Biochemist: What stands out at this site on the DUF3168 domain-containing protein from Hyphomicrobiales?

Structural biologist: A phenylalanine on one of the target's helices, with binder side chains gathered around it. All the structures and binding effects here are predictions, and they may be mistaken.

Biochemist: The target sequence is: MARLATIEAVEARLKAAWSASQWASTPVVGVLNPEARPANGGAHLLVQYPITNAEQISLGAPGANVWRDVGVFSVLVHQPKAKFRLAIEQADAVAAIFRGRWFDGVQCWAPSGAEIDDRNDKALFFVMSVAVPYQADLVG

The starting design, a 79-residue minibinder, is: SYEEMMERYRKLLARAERAYEEGKDDDEELKREMIDAIVVLFRRVFGEDLDAEEIREVAEKFTFKEAIRFLRSLLKLAS

Computed backbone of the complex, before any changes:
Amino acid sequence: MARLATIEAVEARLKAAWSASQWASTPVVGVLNPEARPANGGAHLLVQYPITNAEQISLGAPGANVWRDVGVFSVLVHQPKAKFRLAIEQADAVAAIFRGRWFDGVQCWAPSGAEIDDRNDKALFFVMSVAVPYQADLVG
Amino acid sequence: SYEEMMERYRKLLARAERAYEEGKDDDEELKREMIDAIVVLFRRVFGEDLDAEEIREVAEKFTFKEAIRFLRSLLKLAS
């Protein structure tokens, strides 16, 4: 699981950019607002943190070292199957929000190209996945 | 048969992947073959009630690499 500061930064950036966009009616659901998940098949974006690795990158006293998290966060765009075009467009917009951006201690690298998520429940949704590699440094 | 179709599409993917590796991503005929396969597989995976022409319109805007990525994902889902 990613650290709270990273989760806060990522979800705040996505929510701010999304609320200012033409896509604002599709809710964003992350670790910090799980209750926002729509009931019974409503469209939404889901933020997940499948990969986090930490390593010490400085030489210092215990508790005074710099640690680097290197990981991936994913945004899963859920739309009804008939709205697959919208899902693809929304995934491209998500990738643009993060591509090459540095914010609040989080450095995003280039997102993978958006992909059809092959692990989802095909009964309810067409799902596009955007995976964003990142790093975040901390002192501890 | 279904298995013969799937084998044809897997061979198509392999041809497209080789072409991309060789820098031949401007092969419009190969891209068209991928788009045709995407339309068929998309409807098989997500529902035959989906509009084939709408799927084609979306897929025609793909780059060669995007077409490969979609075809690969659809083959996994259909398998």
């Amino acid at each position: 699981m990613a650290r709270l500061a990273t989760i806060e930064a990522v979800e705040a950036r996505l929510k701010a950019a999304w609320s200012a966009s033409q896509w604002a009616s599709t809710p964003v659901v992350g670790v910090l607002n799980p209750e926002a998940r729509p009931a019974n098949g409503g469209a939404h974006l889901l933020v997940q943190y499948p990969i986090t690795n930490a390593e010490q990158i400085s030489l210092g006293a215990p508790g005074a070292n710099v640690w680097r998290d290197v990981g991936v966060f994913s945004v899963l765009v859920h739309q009804p199957k008939a709205k697959f075009r919208l899902a693809i467009e929304q995934a491209d917009a998500v990738a643009a929000i993060f591509r090459g951006r540095w914010f609040d201690g989080v450095q995003c690298w280039a997102p993978s190209g958006a992909e059809i998520d092959d692990r989802n429940d095909k009964a309810l949704f067409f799902v596009m996945s955007v995976a964003v590699p990142y790093q975040a440094d901390l002192v501890g | 048969s279904y298995e013969e179709m799937m084998e044809r599409y897997r061979k198509l993917l392999a041809r497209a992947e080789r072409a991309y590796e060789e820098g031949k991503d401007d092969d419009e005929e190969l891209k068209r073959e991928m788009i045709d396969a995407i339309v068929v597989l998309f409807r098989r995976v997500f529902g035959e009630d989906l509009d084939a022409e709408e799927i084609r319109e979306v897929a025609e805007k793909f780059t060669f690499k995007e077409a490969i990525r979609f075809l690969r994902s659809l083959l996994k889902l259909a398998s």

Structural biologist: That phenylalanine is the target's F84. It shares a nonpolar surface with I88, I116, F126 and M128, bordered by charged residues including K81, R85, D92 and D118. The binder covers it with helices 2, 3 and 4 and a loop.

Biochemist: The first round mutates the binder with M6L+L50V+S73G. M6 has no lasting target contact, loop residue L50 rests on the target's A82, and S73 in helix 4 meets its I116. Is weaker binding expected?

Structural biologist: Yes, weaker binding is predicted. V50 shifts to the target's K81 and F84, G73 only grazes I116, and L6 stays clear. Glycine gives up packing and tends to destabilize helices, which may contribute, though three mutations share the result.

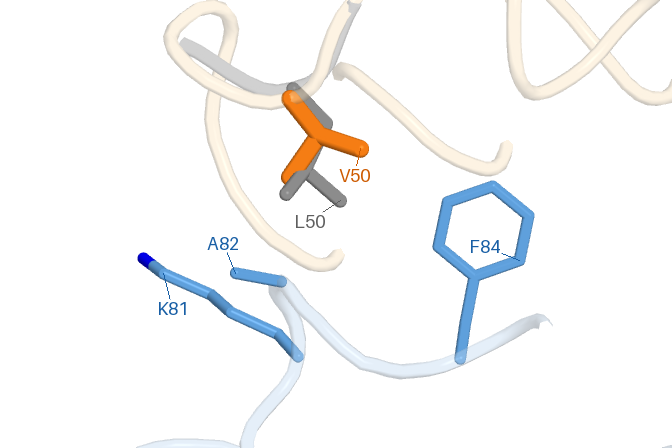
L50V near the target's K81, A82 and F84, with the old side chain gray, the new one orange and target residues blue. These views use one predicted model apiece and draw its polar contacts as dashes; only those that persist from model to model count as bonds in the text.

Biochemist: Back on the starting design, take F46Y+L50P+R69G. F46 in helix 2 lies against the target's I116 and F126, L50 against A82, and R69 in helix 4 against G113 and E115. Is modelled binding improved?

Structural biologist: No, predicted binding falls sharply. Y46 meets the target's K81, K122 and F126, and P50 meets F84, but G69 loses contact and the binder's I55 leaves F84. Proline may distort the loop, or glycine loosen the helix.

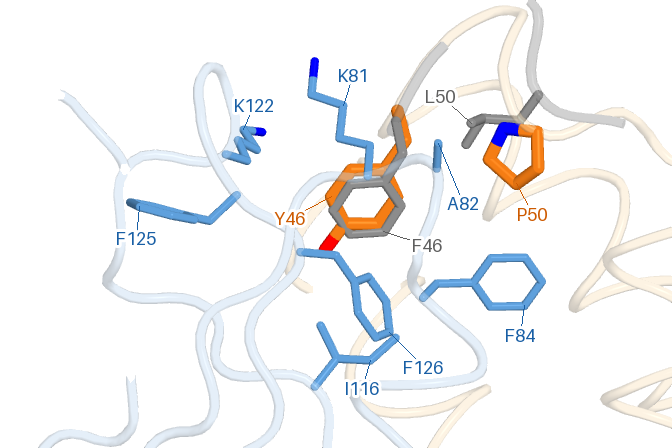
F46Y and L50P with the target's K81, A82, F84 and F126.

Biochemist: F42 in helix 2 touches the target's F84 and F126, and L77 in helix 4 touches its D118. How does F42Y+L77E stack up against the starting design?

Structural biologist: Far behind in the prediction, with no reliable placement on the target. Glutamate could repel D118, and the tyrosine hydroxyl may be unwelcome among aromatic rings.

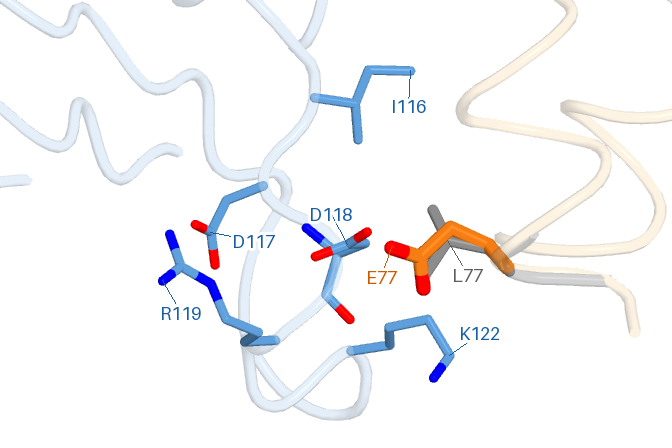
L77E, laid onto the earlier design's pose, near the target's D118 and K122.

Biochemist: Rate F42Y alone, at that same contact with the target's F84 and F126: helps, hurts or neutral?

Structural biologist: It hurts badly, by prediction, and the binding mode is again uncertain. One hydroxyl is enough, perhaps because it lacks room or a hydrogen-bond partner. So the previous round says little about L77E.

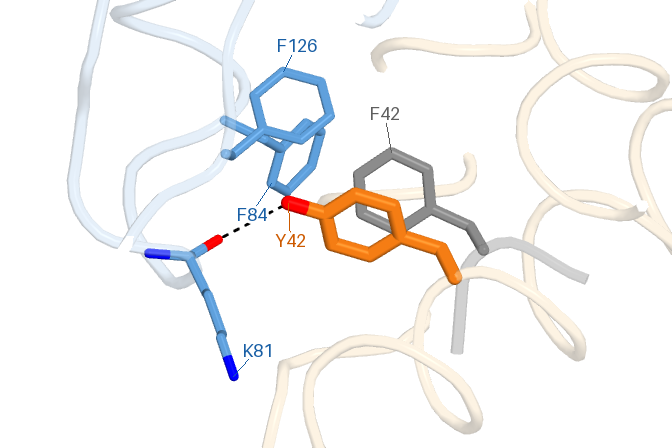
F42Y beside the target's K81, F84 and F126.

Biochemist: Consider F46Y+K76R. F46 contacts the target's I116 and F126, while K76 in helix 4 just brushes its D118. Does the fit improve?

Structural biologist: Yes, modelled binding improves, and this becomes the best design so far. Y46 keeps the target's F126 and trades I116 for K81, while R76 forms a salt bridge with D118. Tyrosine plausibly suits a border between nonpolar and charged surface, and arginine reaches farther than lysine. Either could be responsible; Y46 also appears in the second round's combination, which is predicted to do poorly.

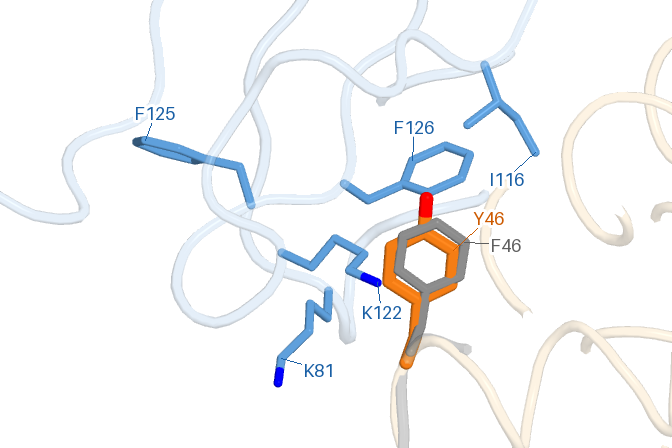
F46Y with the target's K81, I116 and F126.

Biochemist: With those two carried forward, does F42V, replacing the ring against the target's F84 and F126, weaken computed binding?

Structural biologist: Yes, greatly, according to the prediction, which finds no convincing pose. Valine is nonpolar, but probably too short to span the two target rings.

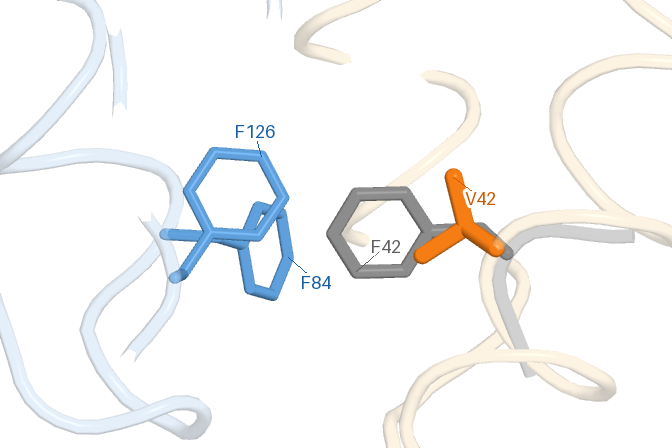
F42V beside the target's F84 and F126.

Biochemist: Next is L12V+R32Q+F42M. L12 in helix 1 and R32 in helix 2 make no steady target contact, and F42 still meets the target's F84 and F126. Is weaker binding predicted?

Structural biologist: No, stronger binding is predicted, and all three join the best design so far. M42 retains both target rings, and the binder's L50 moves from A82 onto F84. Methionine may supply the reach valine lacks without tyrosine's hydroxyl. V12 and Q32 remain off the interface, but could contribute through the fold.

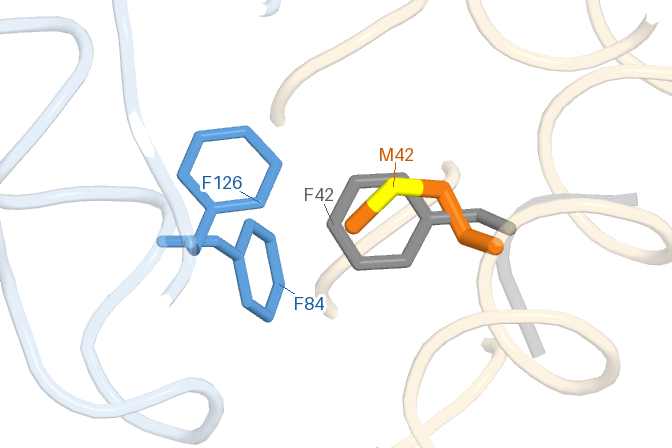
F42M beside the target's F84 and F126.

Biochemist: E54 in helix 3 leans on the target's F84 and pairs with its R85; L77 now touches its D118 and K122. Compared with the best design so far, is E54G+L77E predicted to bind better?

Structural biologist: No, computed binding is much poorer, and the pose is unresolved. Glycine removes both packing and a salt bridge, while glutamate puts negative charge near D118. Either might be costly.

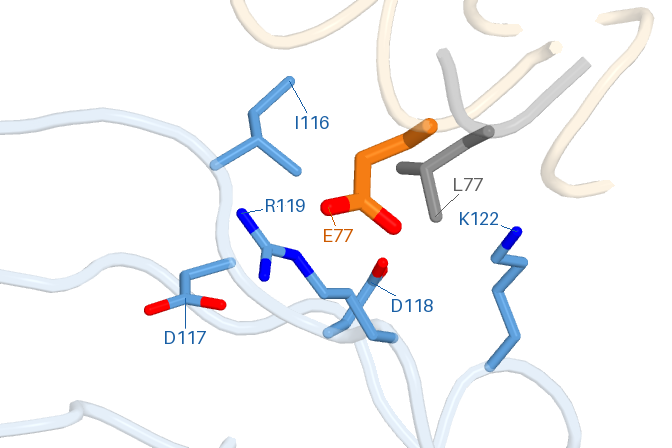
L77E near the target's I116, D118 and K122.

Biochemist: How does E54I alone stack up, changing that same partner of the target's F84 and R85?

Structural biologist: It is predicted to trail by a wide margin, with no dependable pose. Isoleucine offers nonpolar surface but, like glycine, cannot pair with R85. I infer that the charge matters, though isoleucine's branched shape might also fit poorly.

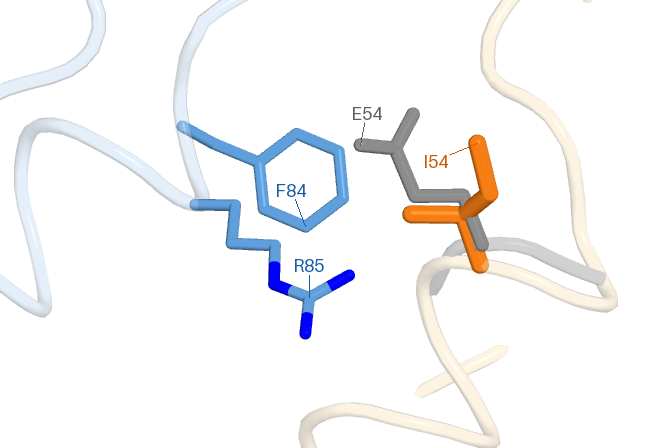
E54I with the target's F84 and R85.

Biochemist: S73 now touches the target's I116 and hydrogen-bonds to its backbone, and R76 pairs with its D118. How would you rate S73Y+R76F?

Structural biologist: Very harmful to predicted binding. Y73 lies against the target's E115 and I116 without that hydrogen bond, and F76 finds no stable partner. The added bulk apparently cannot replace two polar interactions.

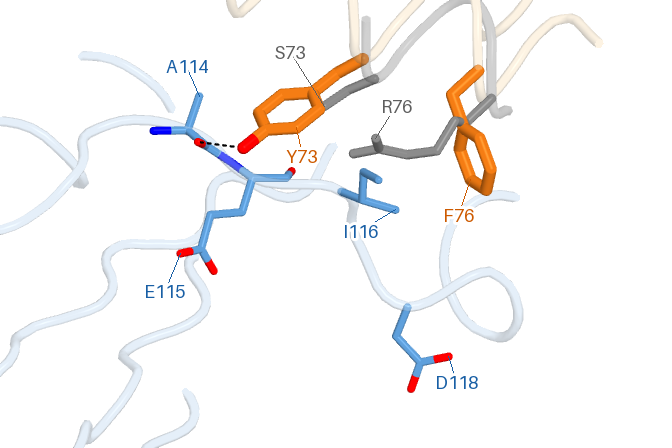
S73Y and R76F with the target's E115, I116 and D118.

Biochemist: V45 in helix 2 grazes the target's K122, Y46 contacts its K81 and F126, and R76 bridges to D118. Does V45Q+Y46Q+R76N improve complementarity?

Structural biologist: No, modelled binding worsens considerably. Q46 hydrogen-bonds to the target's K81 and still touches F126, but Q45 and N76 have no lasting contacts. The binder's L77 gains I116, while S73 loses its backbone bond there. Losing a ring and a salt bridge probably outweighs the gains.

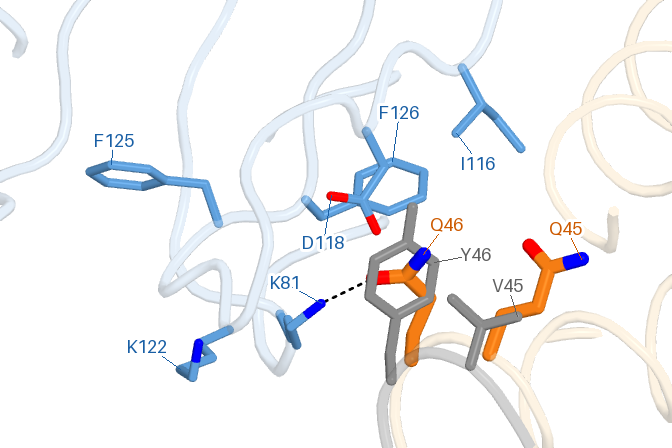
Y46Q and V45Q near the target's K81, K122 and F126.

Biochemist: In helix 3, E57 forms a salt bridge with the target's R85, while K61 puts a like charge near it. Does E57F+K61Q weaken modelled binding?

Structural biologist: Yes, the predicted loss is large, and the binder's position becomes uncertain. Neutralizing K61 should ease repulsion, so I suspect the loss of E57's charge, although neither mutation appears alone.

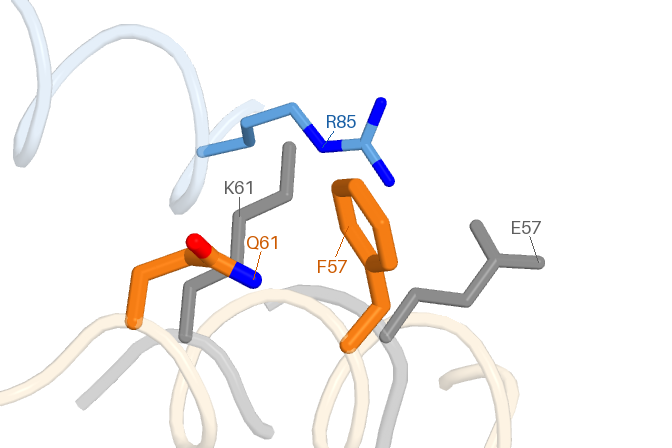
E57F and K61Q with the target's R85.

Biochemist: E66 in helix 4 has no consistent contact with the target. Would you expect E66R to bind less well than the best design so far?

Structural biologist: No, better binding is expected, and E66R is carried forward. R66 forms a salt bridge with the target's D92, and the binder's F62 gains contact with I88. This single mutation earns the credit, probably by placing a long, positive side chain within reach of an acid.

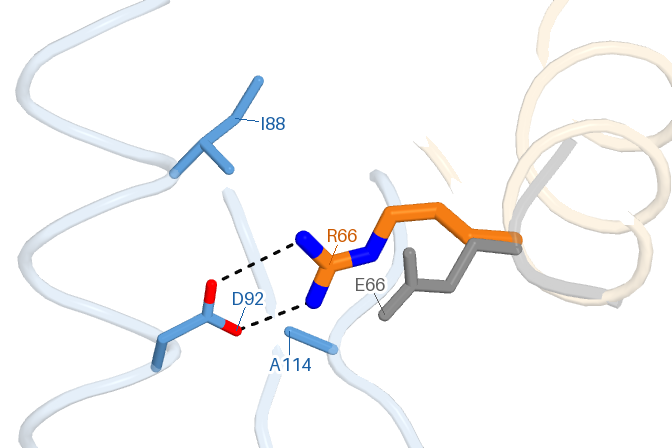
E66R with the target's I88, D92 and A114.

Biochemist: R69 now hydrogen-bonds to the backbone of the target's G113. Does R69E improve on the updated design?

Structural biologist: No, predicted binding is on a par, and R69 stays. E69 loses that bond and sits near the target's negative E115. The contacts don't explain why this costs so little.

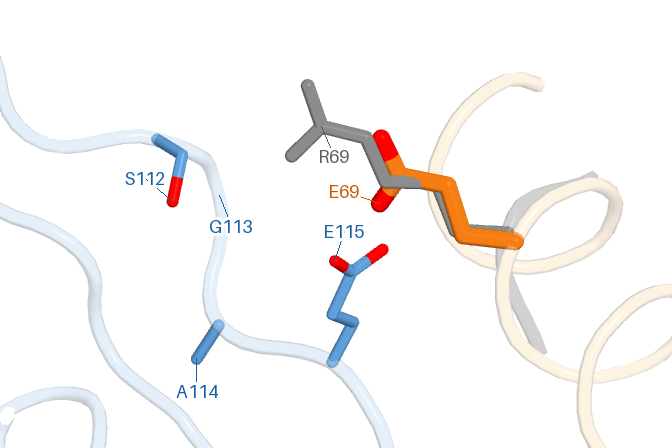
R69E near the target's G113 and E115.

Biochemist: V58 in helix 3 touches the target's F84 and R85, and K61 is near R85. F70 in helix 4 contacts its I88, I116, F126 and M128. Where does V58Y+K61E+F70Y stand?

Structural biologist: Far behind the best design so far, in a prediction with no trustworthy pose. E61 ought to attract R85, but Y58 may crowd F84, and Y70 may bury a hydroxyl in nonpolar surroundings. Their effects cannot be separated.

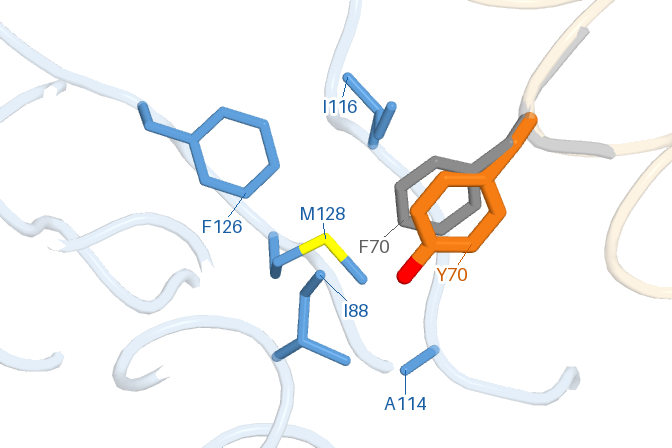
F70Y among the target's I88, I116, F126 and M128.

Biochemist: Y46 meets the target's K81 and F126, L50 its K81 and F84, and L74 in helix 4 its I116. Rate Y46E+L50V+L74F.

Structural biologist: It hurts computed binding substantially. V50 and F74 keep the same partners, while E46 gains a salt bridge with the target's K81 but leaves F126. An exposed charge pair may be a poor exchange for aromatic packing, though the other mutations could also cost something.

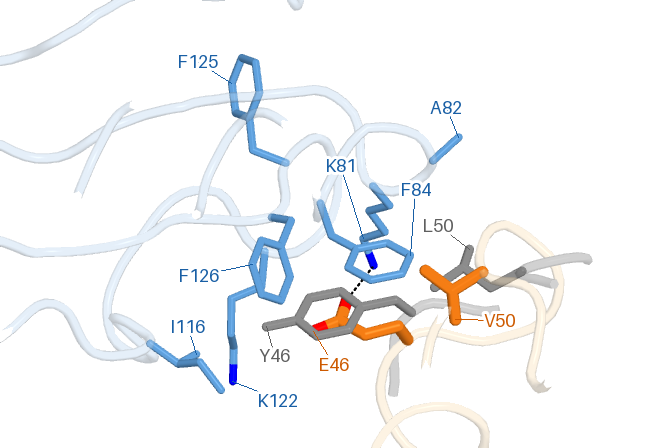
Y46E and L50V with the target's K81, F84 and F126.

Biochemist: L50 rests on the target's K81 and F84, and I55 in helix 3 also touches F84. Does L50T+I55W make a better fit?

Structural biologist: No, binding is predicted to be much worse. W55 reaches the target's F84, I88 and F126, but T50 only skims K81, and the binder's M42 loses F84. The large ring may displace a useful neighbor, while threonine gives up nonpolar cover.

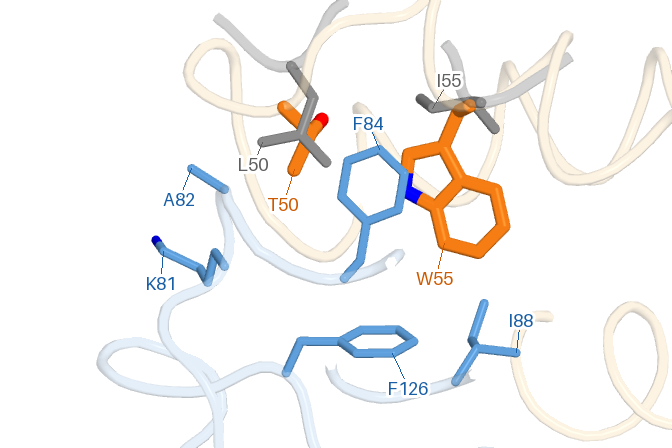
I55W and L50T with the target's K81, F84, I88 and F126.

Biochemist: Y46 touches the target's K81 and F126, and F70 its I88, I116, F126 and M128. Is Y46E+F70R expected to weaken binding?

Structural biologist: Yes, severely in the prediction, and no clear pose emerges. Two rings that cover the target's F126 become charged side chains, which are probably costly to bury there.

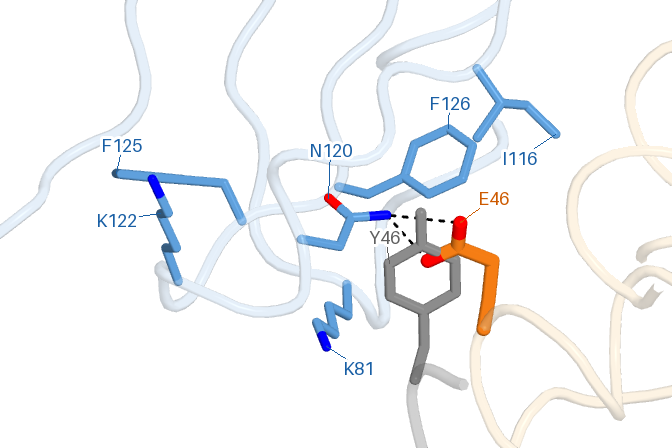
Y46E near the target's K81, K122 and F126.

Biochemist: Which design comes out best overall?

Structural biologist: The one carrying L12V+R32Q+F42M+F46Y+E66R+K76R. It is predicted to bind far better than the starting design, with a confidently modelled interface. Its sequence is: SYEEMMERYRKVLARAERAYEEGKDDDEELKQEMIDAIVVLMRRVYGEDLDAEEIREVAEKFTFKRAIRFLRSLLRLAS

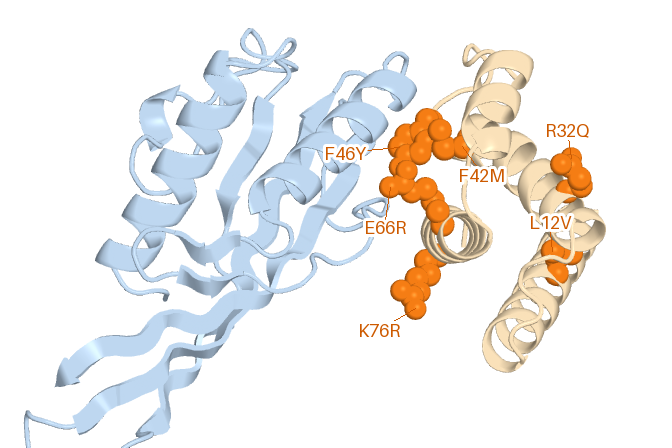
The final complex, with the target pale blue, the binder pale orange and side chains that differ from the start as orange spheres.

Biochemist: So what does this target want from a binder?

Structural biologist: The predictions favor close nonpolar packing over the target's F84, I88, I116 and F126. On the binder, that means methionine or phenylalanine at 42, an aromatic ring at 46, and F70, supported by L50, I55, V58, F62 and L74.

Around that core, they favor the binder's E54 and E57 facing the target's R85, and R66 facing D92. Arginine at 76 may help near D118, though that salt bridge is not seen in the final model. Position 69 tolerates either charge.

They disfavor tyrosine or valine at 42 and isoleucine at 54. Less certainly, since these mutations come in groups, they argue against charges at 46 or 70, bulky rings at 55, 58 or 73, and glycine in the contacting helices. A new contact offers little predicted benefit if it costs the packing already there.